# Designing a nanobody against a ribbon-helix-helix protein

The target was a ribbon-helix-helix domain-containing protein from Rhodobacterales.

Target sequence: MTQVPPVPAGRPVKHSLSLRGHRTSVSLEAEFWTAFRALAARRNLALNALAAQIDVRRGDVGLASAIRVAVLADLLDRVEDAGSSDRPPSPVEDFGTDR

Starting nanobody, numbered sequentially along the chain: QVQLVESGGGLVQAGGSLRLSCAASGNISSVYRMGWYRQTPGSQRELVATISTPGGFGAGNTNYVDSVKGRFTISGDNAKNTVYLQMSSLKPEDTAVYYCNLRQVSYSTGGEYDYWGQGTQVTVSS

Predicted structure:
């Protein structure tokens, strides 16, 4: 067996979600489905309820993309909790001077 | 682009209460954290309270600086895109300009953005 280059081959996987009585299909890579379900669990929300919250604010952005962004936002929040103070990132402008 | 407008500041006697509001508008996306900070002249801006807001303005963990624990409460109203700071048992030491902060990842760009309001003055007289 020849060695294949390590190319990420995360094919999107299609699942149906129910958004306030309307079914819609969403395709996400398996890793993102795992992260999305974990996010819902951490928030003590049903997956469809979390999807509905995302749907309200996504505007013209596709639901799959908005879900990926929500997963990213959760990870950023958790990284800040684990490794830093609750201070915001320092504003580089620092009211008109370099920090 | 997101705009934050603080309101509810003013002059109050020690022991009194105020409720600050921060209304968010514009391209609100995946907001993941909001907070209240305060600053006195000659000092660095300091954290007062934060709320993790994954999916909305009214859910998530709250954190407080020790000096305000038990006296201040951060909360949100998702329908109004608004975060509040309920301040009770106010002390002269709480006198400062209070700023609202919002952090989000844009659904449109995937970029991480950090926004600040203009600030509202809180003055606690003895």
């Amino acid at each position: 067996m020849t060695q294949v280059p390590p190319v990420p081959a995360g094919r999107p996987v299609k699942h149906s979600l129910s958004l306030r009585g309307h079914r819609t299909s969403v395709s996400l890579e398996a890793e993102f489905w795992t992260a999305f379900r974990a996010l819902a669990a951490r928030r003590n929300l049903a997956l469809n309820a979390l999807a509905a919250q995302i749907d309200v604010r996504r505007g013209d952005v596709g639901l799959a993309s908005a879900i990926r962004v929500a997963v990213l936002a959760d990870l950023l929040d958790r990284v800040e909790d684990a490794g830093s103070s609750d201070r915001p990132p320092s504003p580089v402008e620092d009211f008109g001077t370099d920090r | 682009q997101v705009q934050l407008v603080e309101s509810g500041g003013g002059l109050v006697q020690a022991g009194g209460s105020l409720r600050l509001s921060c209304a968010a508008s514009g391209n609100i996306s995946s907001v993941y954290r909001m907070g209240w900070y305060r600053q006195t002249p000659g000092s660095q801006r300091e954290l007062v309270a934060t709320i993790s807001t994954p999916g909305g303005f009214g859910a998530g963990n709250t954190n407080y600086v020790d000096s305000v624990k038990g006296r201040f409460t951060i909360s949100g109203d998702n329908a109004k895109n608004t975060v509040y700071l309920q301040m009770s048992s106010l002390k002269p030491e709480d006198t400062a300009v209070y700023y609202c902060n919002l952090r989000q990842v844009s659904y449109s760009t995937g970029g991480e953005y950090d926004y600040w309001g203009q600030g509202t003055q809180v003055t606690v007289s003895s």

All structures and binding outcomes here were computed predictions, and none was measured experimentally.

## The binder's CDR loops

Trial 1 changed the binder's serine 30 to threonine and serine 52 to histidine, and the variant was predicted to bind more weakly than its parent sequence, the starting design. Neither had a reliable placement on the target, so contacts could not explain the difference.

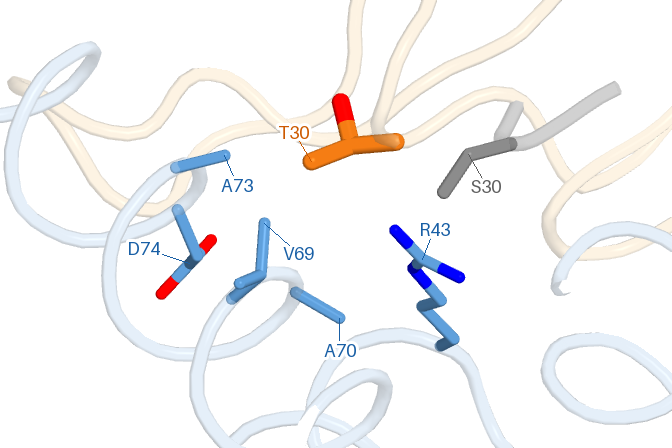
Serine 30 to threonine near target Val69, Ala70 and Ala73, with the old side chain gray, the new one orange and target residues blue. The close-ups each come from a single predicted structure, whose polar contacts are dashed; only those that persist from model to model count as bonds in the text.

In trial 2, serine 29 to arginine and serine 30 to arginine gave weaker predicted binding. The added positive charge in CDR1 produced no dependable pose.

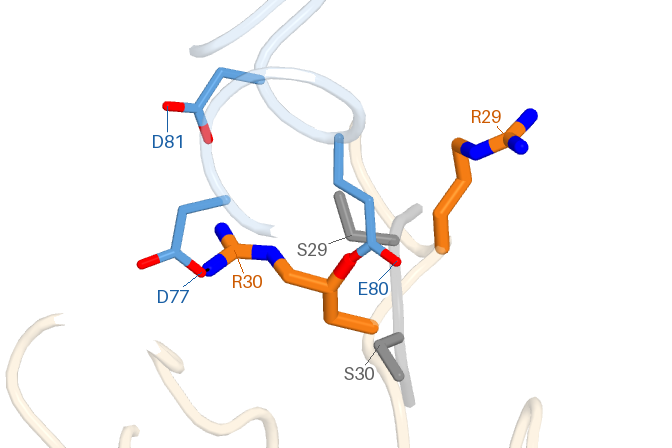
Serines 29 and 30 to arginine near target Asp77, Glu80 and Asp81, with the old binder laid onto the new pose.

Trial 3 paired arginine 33 to threonine with glutamate 112 to lysine, and was predicted to bind more weakly. Positive charge moved from CDR1 to CDR3, but the placement stayed uncertain.

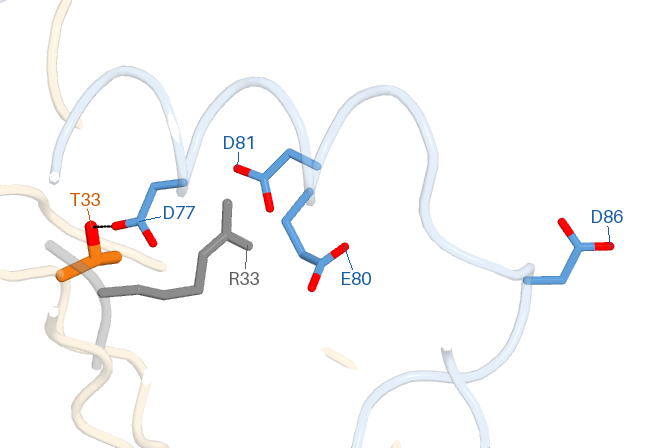
Arginine 33 to threonine near target Asp77, Glu80 and Asp81.

With glycine 55 to aspartate and arginine 103 to asparagine, trial 4 was also predicted to bind more weakly. This more negative binder had no trustworthy contacts to interpret.

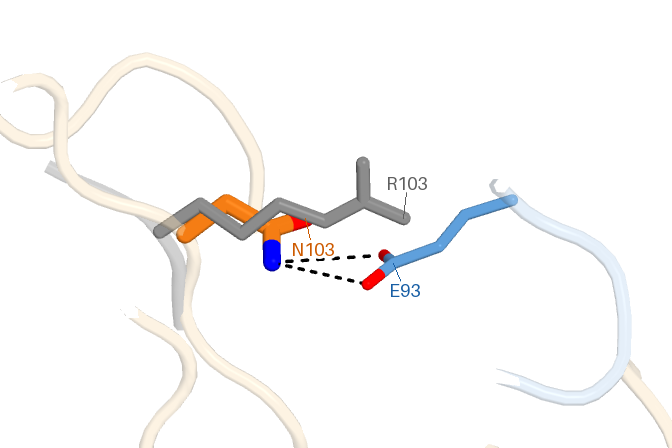
Arginine 103 to asparagine near target Glu93, with the old binder laid onto the new pose.

Trial 5 changed serine 29 to glutamine and glutamate 112 to arginine, and the result was predicted to bind far more tightly. A well-defined pose appeared. The binder's Arg112 formed salt bridges with target Glu80 and Glu93 and lay against Leu76 and Glu80, while its Gln29 only grazed target Arg57. Arginine plausibly suited an acidic patch that would repel glutamate, though the two changes were not tested separately. This became the parent sequence.

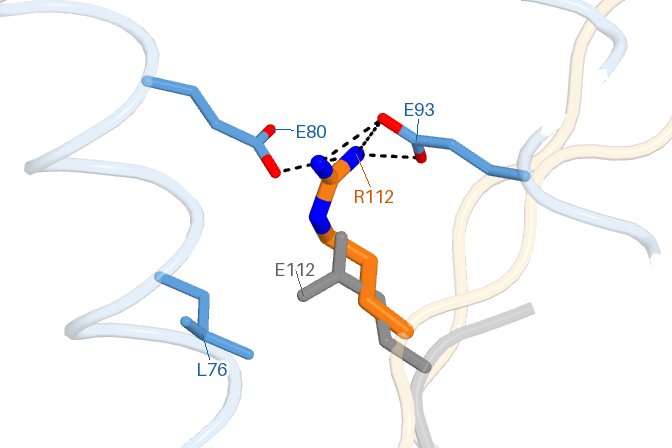
Glutamate 112 to arginine beside target Leu76, Glu80 and Glu93.

## Around the target's Asp77, Glu80 and Glu93

Trial 6, phenylalanine 57 to tryptophan with arginine 112 to proline, was predicted to bind more weakly. Either aromatic ring at binder position 57 rested on target Arg57, but Pro112 made no salt bridges and only brushed target Glu80. The binder shifted and lost hydrogen bonds to target Arg43 and Arg57. It also gained contacts, including a salt bridge from its Arg33 to target Glu80, which may have partly compensated.

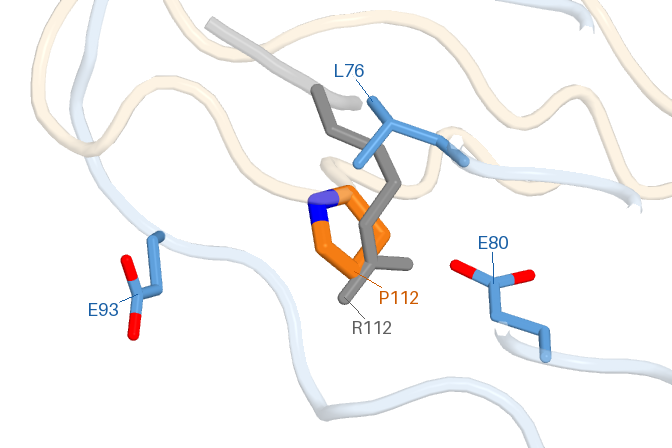
Arginine 112 to proline beside target Leu76, Glu80 and Glu93.

Much weaker binding was predicted in trial 7, for tyrosine 107 to leucine and arginine 112 to histidine. The binder's Tyr107 had covered target Val61, Ala66 and Val69, and the variant had no reliable pose. Leucine offers less surface than tyrosine, and histidine is shorter than arginine and mostly uncharged, so either could have contributed.

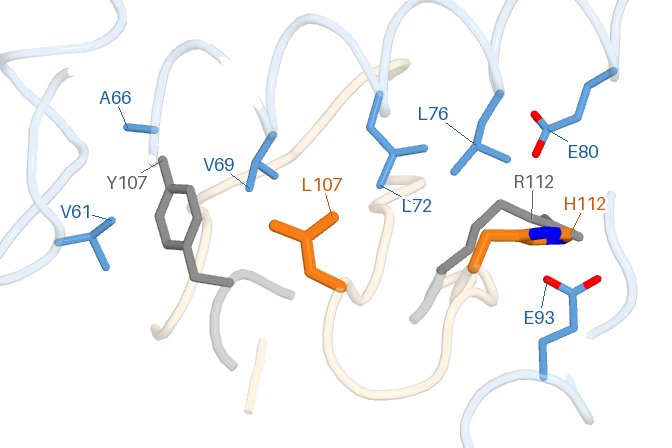
Tyrosine 107 to leucine and arginine 112 to histidine, laid onto the parent's pose near target Val61, Ala66, Val69, Glu80 and Glu93.

Trial 8 changed arginine 33 to leucine and glycine 58 to serine, and was predicted to bind far more weakly. The binder's Arg33 had formed salt bridges with target Asp77 and Asp81 and a hydrogen bond to the Asp77 backbone, none of which a leucine side chain can make. Its Gly58 had only skimmed target Arg43 and Gln53. The pose became uncertain, perhaps because those charge pairs were gone.

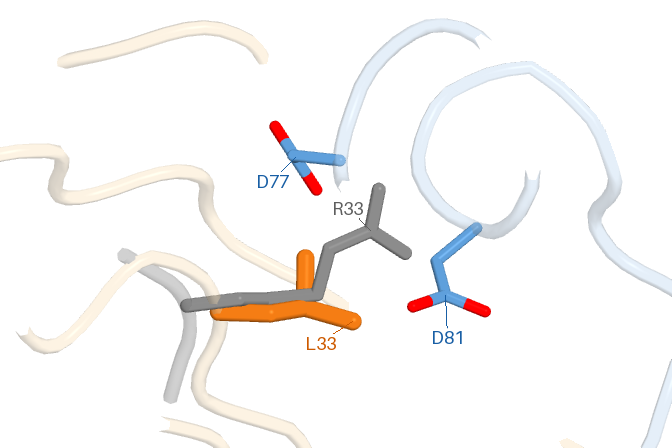
Arginine 33 to leucine beside target Asp77 and Asp81.

In trial 9, glycine 110 to tryptophan and arginine 112 to glutamate made predicted binding much weaker. The binder's Gly110 had made no consistent contact, and the variant had no settled placement. Glutamate would face like charges at target Glu80 and Glu93, although the bulky tryptophan might also have disturbed the loop.

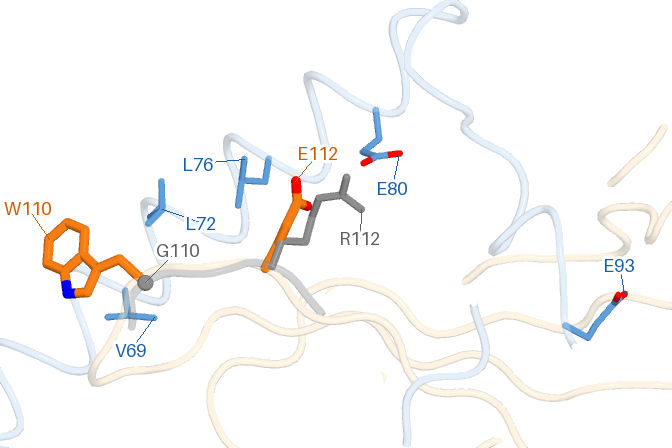
Glycine 110 to tryptophan and arginine 112 to glutamate near target Leu76, Glu80 and Glu93.

Trial 10 combined asparagine 101 to tryptophan with arginine 112 to asparagine, and was predicted to bind far more weakly, with no dependable pose. The binder's Asn101 had made only glancing contact with target Pro89. Asparagine at 112 could not supply salt bridges, but Pro112 had kept a pose without them, so their loss was probably not the whole explanation.

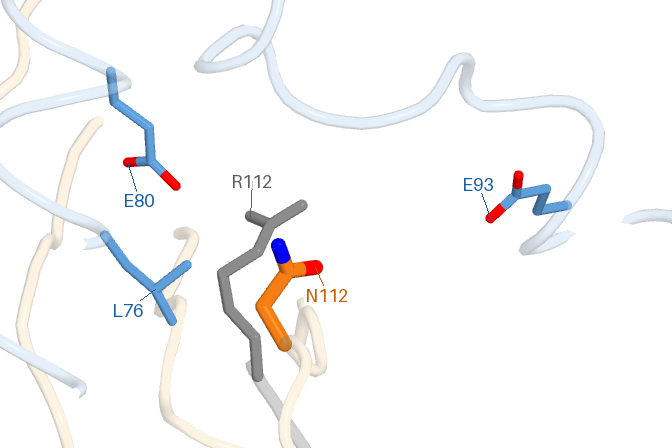
Arginine 112 to asparagine beside target Leu76, Glu80 and Glu93.

## Around the target's Val69, Asp77 and Pro89

Serine 30 to threonine and tyrosine 107 to arginine, in trial 11, were predicted to weaken binding. The binder's Thr30 settled against target Val69, which serine had only grazed. However, Arg107 left the Val61, Ala66 and Val69 patch of the target and merely brushed Asp98, and binder Val105 lost its packing on Val69. A charged side chain seemed poorly suited to this nonpolar surface.

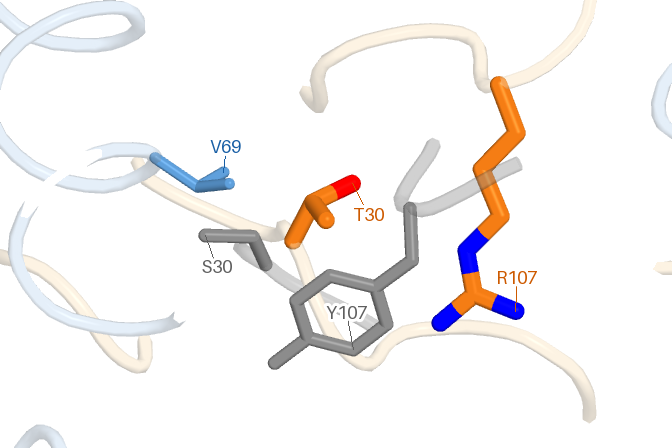
Serine 30 to threonine and tyrosine 107 to arginine near target Val69, with the old binder laid onto the new pose.

Trial 12 changed serine 52 to aspartate and tyrosine 113 to serine, and was predicted to bind much more weakly. The binder's Ser52 had hydrogen-bonded to target Asp77, while its Tyr113 lightly touched target Glu93 and Asp94. No reliable pose remained, possibly because one aspartate now confronted another.

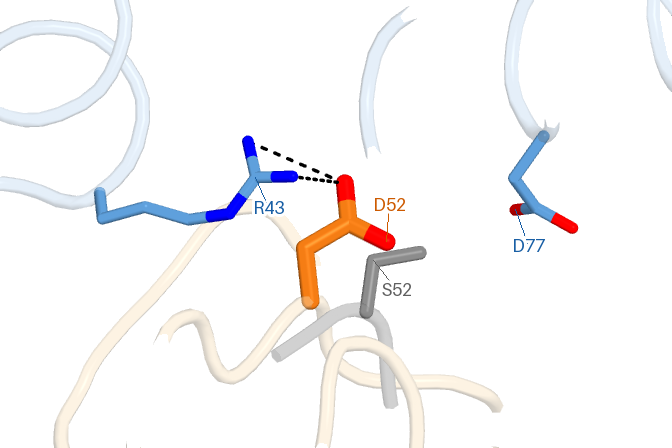
Serine 52 to aspartate beside target Arg43 and Asp77.

For trial 13, asparagine 101 to aspartate and aspartate 114 to threonine, the prediction was weaker binding. Binder position 101 still skimmed target Pro89, but Thr114 gave up aspartate's packing on that proline and only grazed target Val92. As the pose shifted, binder Tyr107 gained contact with target Ile54 and Arg57, while binder Pro54 left target Asp74 and a hydrogen bond to target Arg43 disappeared. These mixed effects pointed to no single cause.

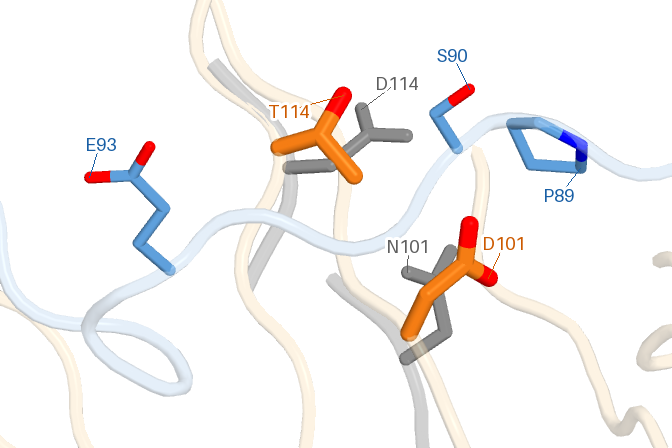
Asparagine 101 to aspartate and aspartate 114 to threonine near target Pro89, Ser90 and Glu93.

Trial 14 introduced arginine 33 to glutamate and tyrosine 107 to tryptophan, and was predicted to bind far more weakly, leaving the placement unresolved. Glutamate would put negative charge where arginine had paired with target Asp77 and Asp81. That likely repulsion made it impossible to judge whether tryptophan could fit tyrosine's nonpolar site.

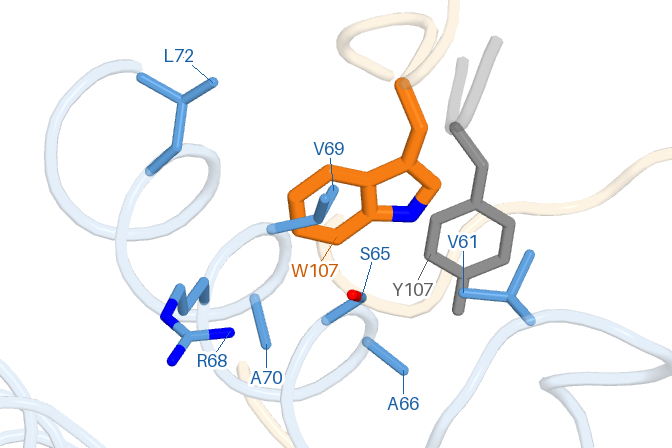
Tyrosine 107 to tryptophan, laid onto the parent's pose near target Val61, Ala66 and Val69.

In trial 15, arginine 103 to tyrosine and tyrosine 113 to arginine gave much weaker predicted binding. The binder's Arg103 had formed a salt bridge with target Glu80 and rested on Pro89. The pose became unreliable even though net charge was preserved and position 113 had lain near acidic target residues, suggesting that the location of a charge mattered.

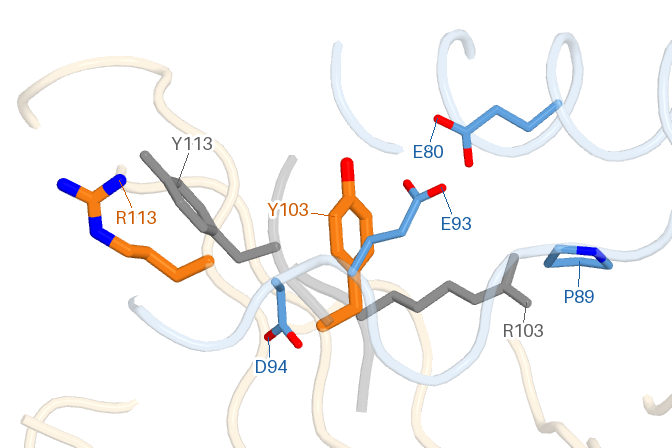
Arginine 103 to tyrosine and tyrosine 113 to arginine near target Glu80, Pro89, Glu93 and Asp94.

## Around the target's Arg43, Leu50 and Arg57

Trial 16 changed isoleucine 28 to leucine and valine 31 to leucine, and the variant was predicted to bind far more tightly. The binder's Val31 had lacked a consistent partner, whereas the longer Leu31 reached target Leu50. Its Ile28 had grazed target Arg57, and Leu28 now hydrogen-bonded to that residue through its backbone.

The pose shifted too. Binder Ser30 gained packing and a hydrogen bond at target Gln53, and binder Gly60 a backbone hydrogen bond to target Arg78, while binder Tyr32 lost its contacts with target Ala73, Asp77 and Glu80. The leucines may have let CDR1 seat better, though neither could be credited alone. This became the parent sequence.

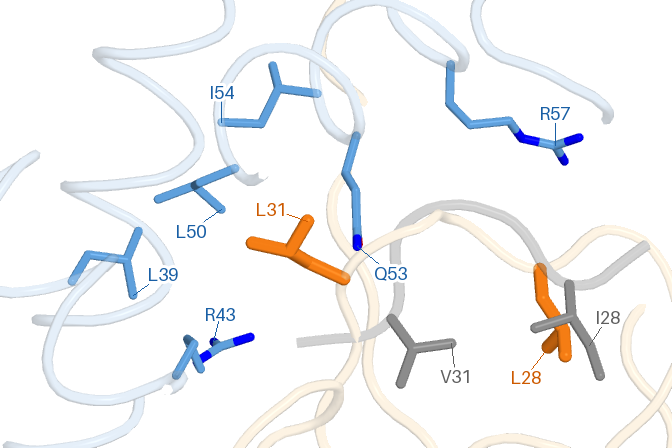
Isoleucine 28 and valine 31 to leucine near target Leu50, Gln53 and Arg57, with the old binder laid onto the new pose.

Trial 17, glutamine 29 to serine with glycine 56 to isoleucine, was predicted to bind much more weakly and had no dependable pose. The binder's Gln29 had only brushed target Arg57, and its Gly56 target Arg43 and Asn44. Such light contacts did not explain the loss, although isoleucine might have crowded or stiffened CDR2.

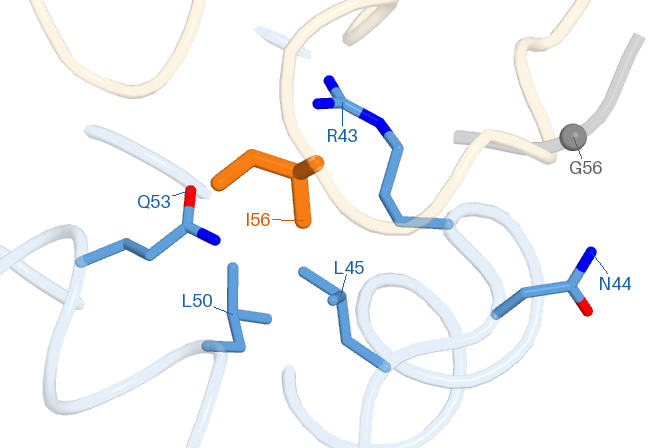
Glycine 56 to isoleucine, laid onto the parent's pose near target Arg43 and Asn44.

## The whole interface

The best design came from trial 16 and carried Leu28, Gln29, Leu31 and Arg112. It had a well-defined modelled interface and was predicted to bind far more tightly than the starting nanobody.

Final sequence: QVQLVESGGGLVQAGGSLRLSCAASGNLQSLYRMGWYRQTPGSQRELVATISTPGGFGAGNTNYVDSVKGRFTISGDNAKNTVYLQMSSLKPEDTAVYYCNLRQVSYSTGGRYDYWGQGTQVTVSS

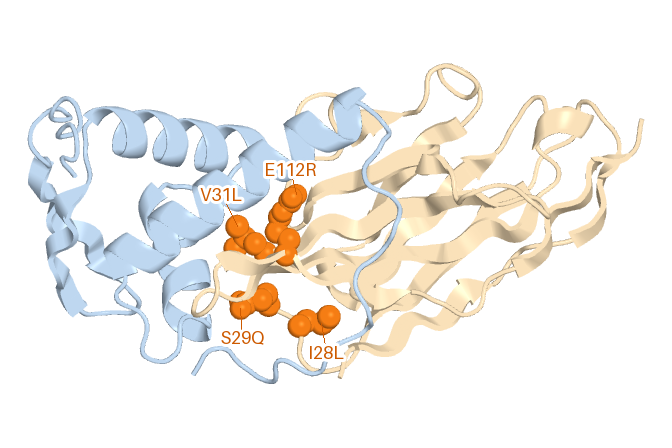
The final complex, with the target pale blue, the binder pale orange and side chains that differ from the start as orange spheres.

The predictions favored arginines facing the target's acidic helix. In the final model, binder Arg33 paired with target Asp81, while binder Arg103 and Arg112 each paired with target Asp77 and Glu80.

They also favored nonpolar packing alongside those charges. Binder Tyr107 lay among target Ile54, Arg57, Arg58, Val61, Ala66, Val69 and Ala70, binder Val105 covered target Val69 and Ala73, and binder Leu31 met target Leu50. The backbones of binder Leu28, Thr53, Pro54 and Gly60 added hydrogen bonds to target Arg57, Arg43 and Arg78.

The predictions disfavored replacing the three arginines or Tyr107, placing acidic side chains at binder positions 33, 52 or 112, and adding bulk at Gly56. Because every trial made two changes, these preferences remained inferences about the individual positions.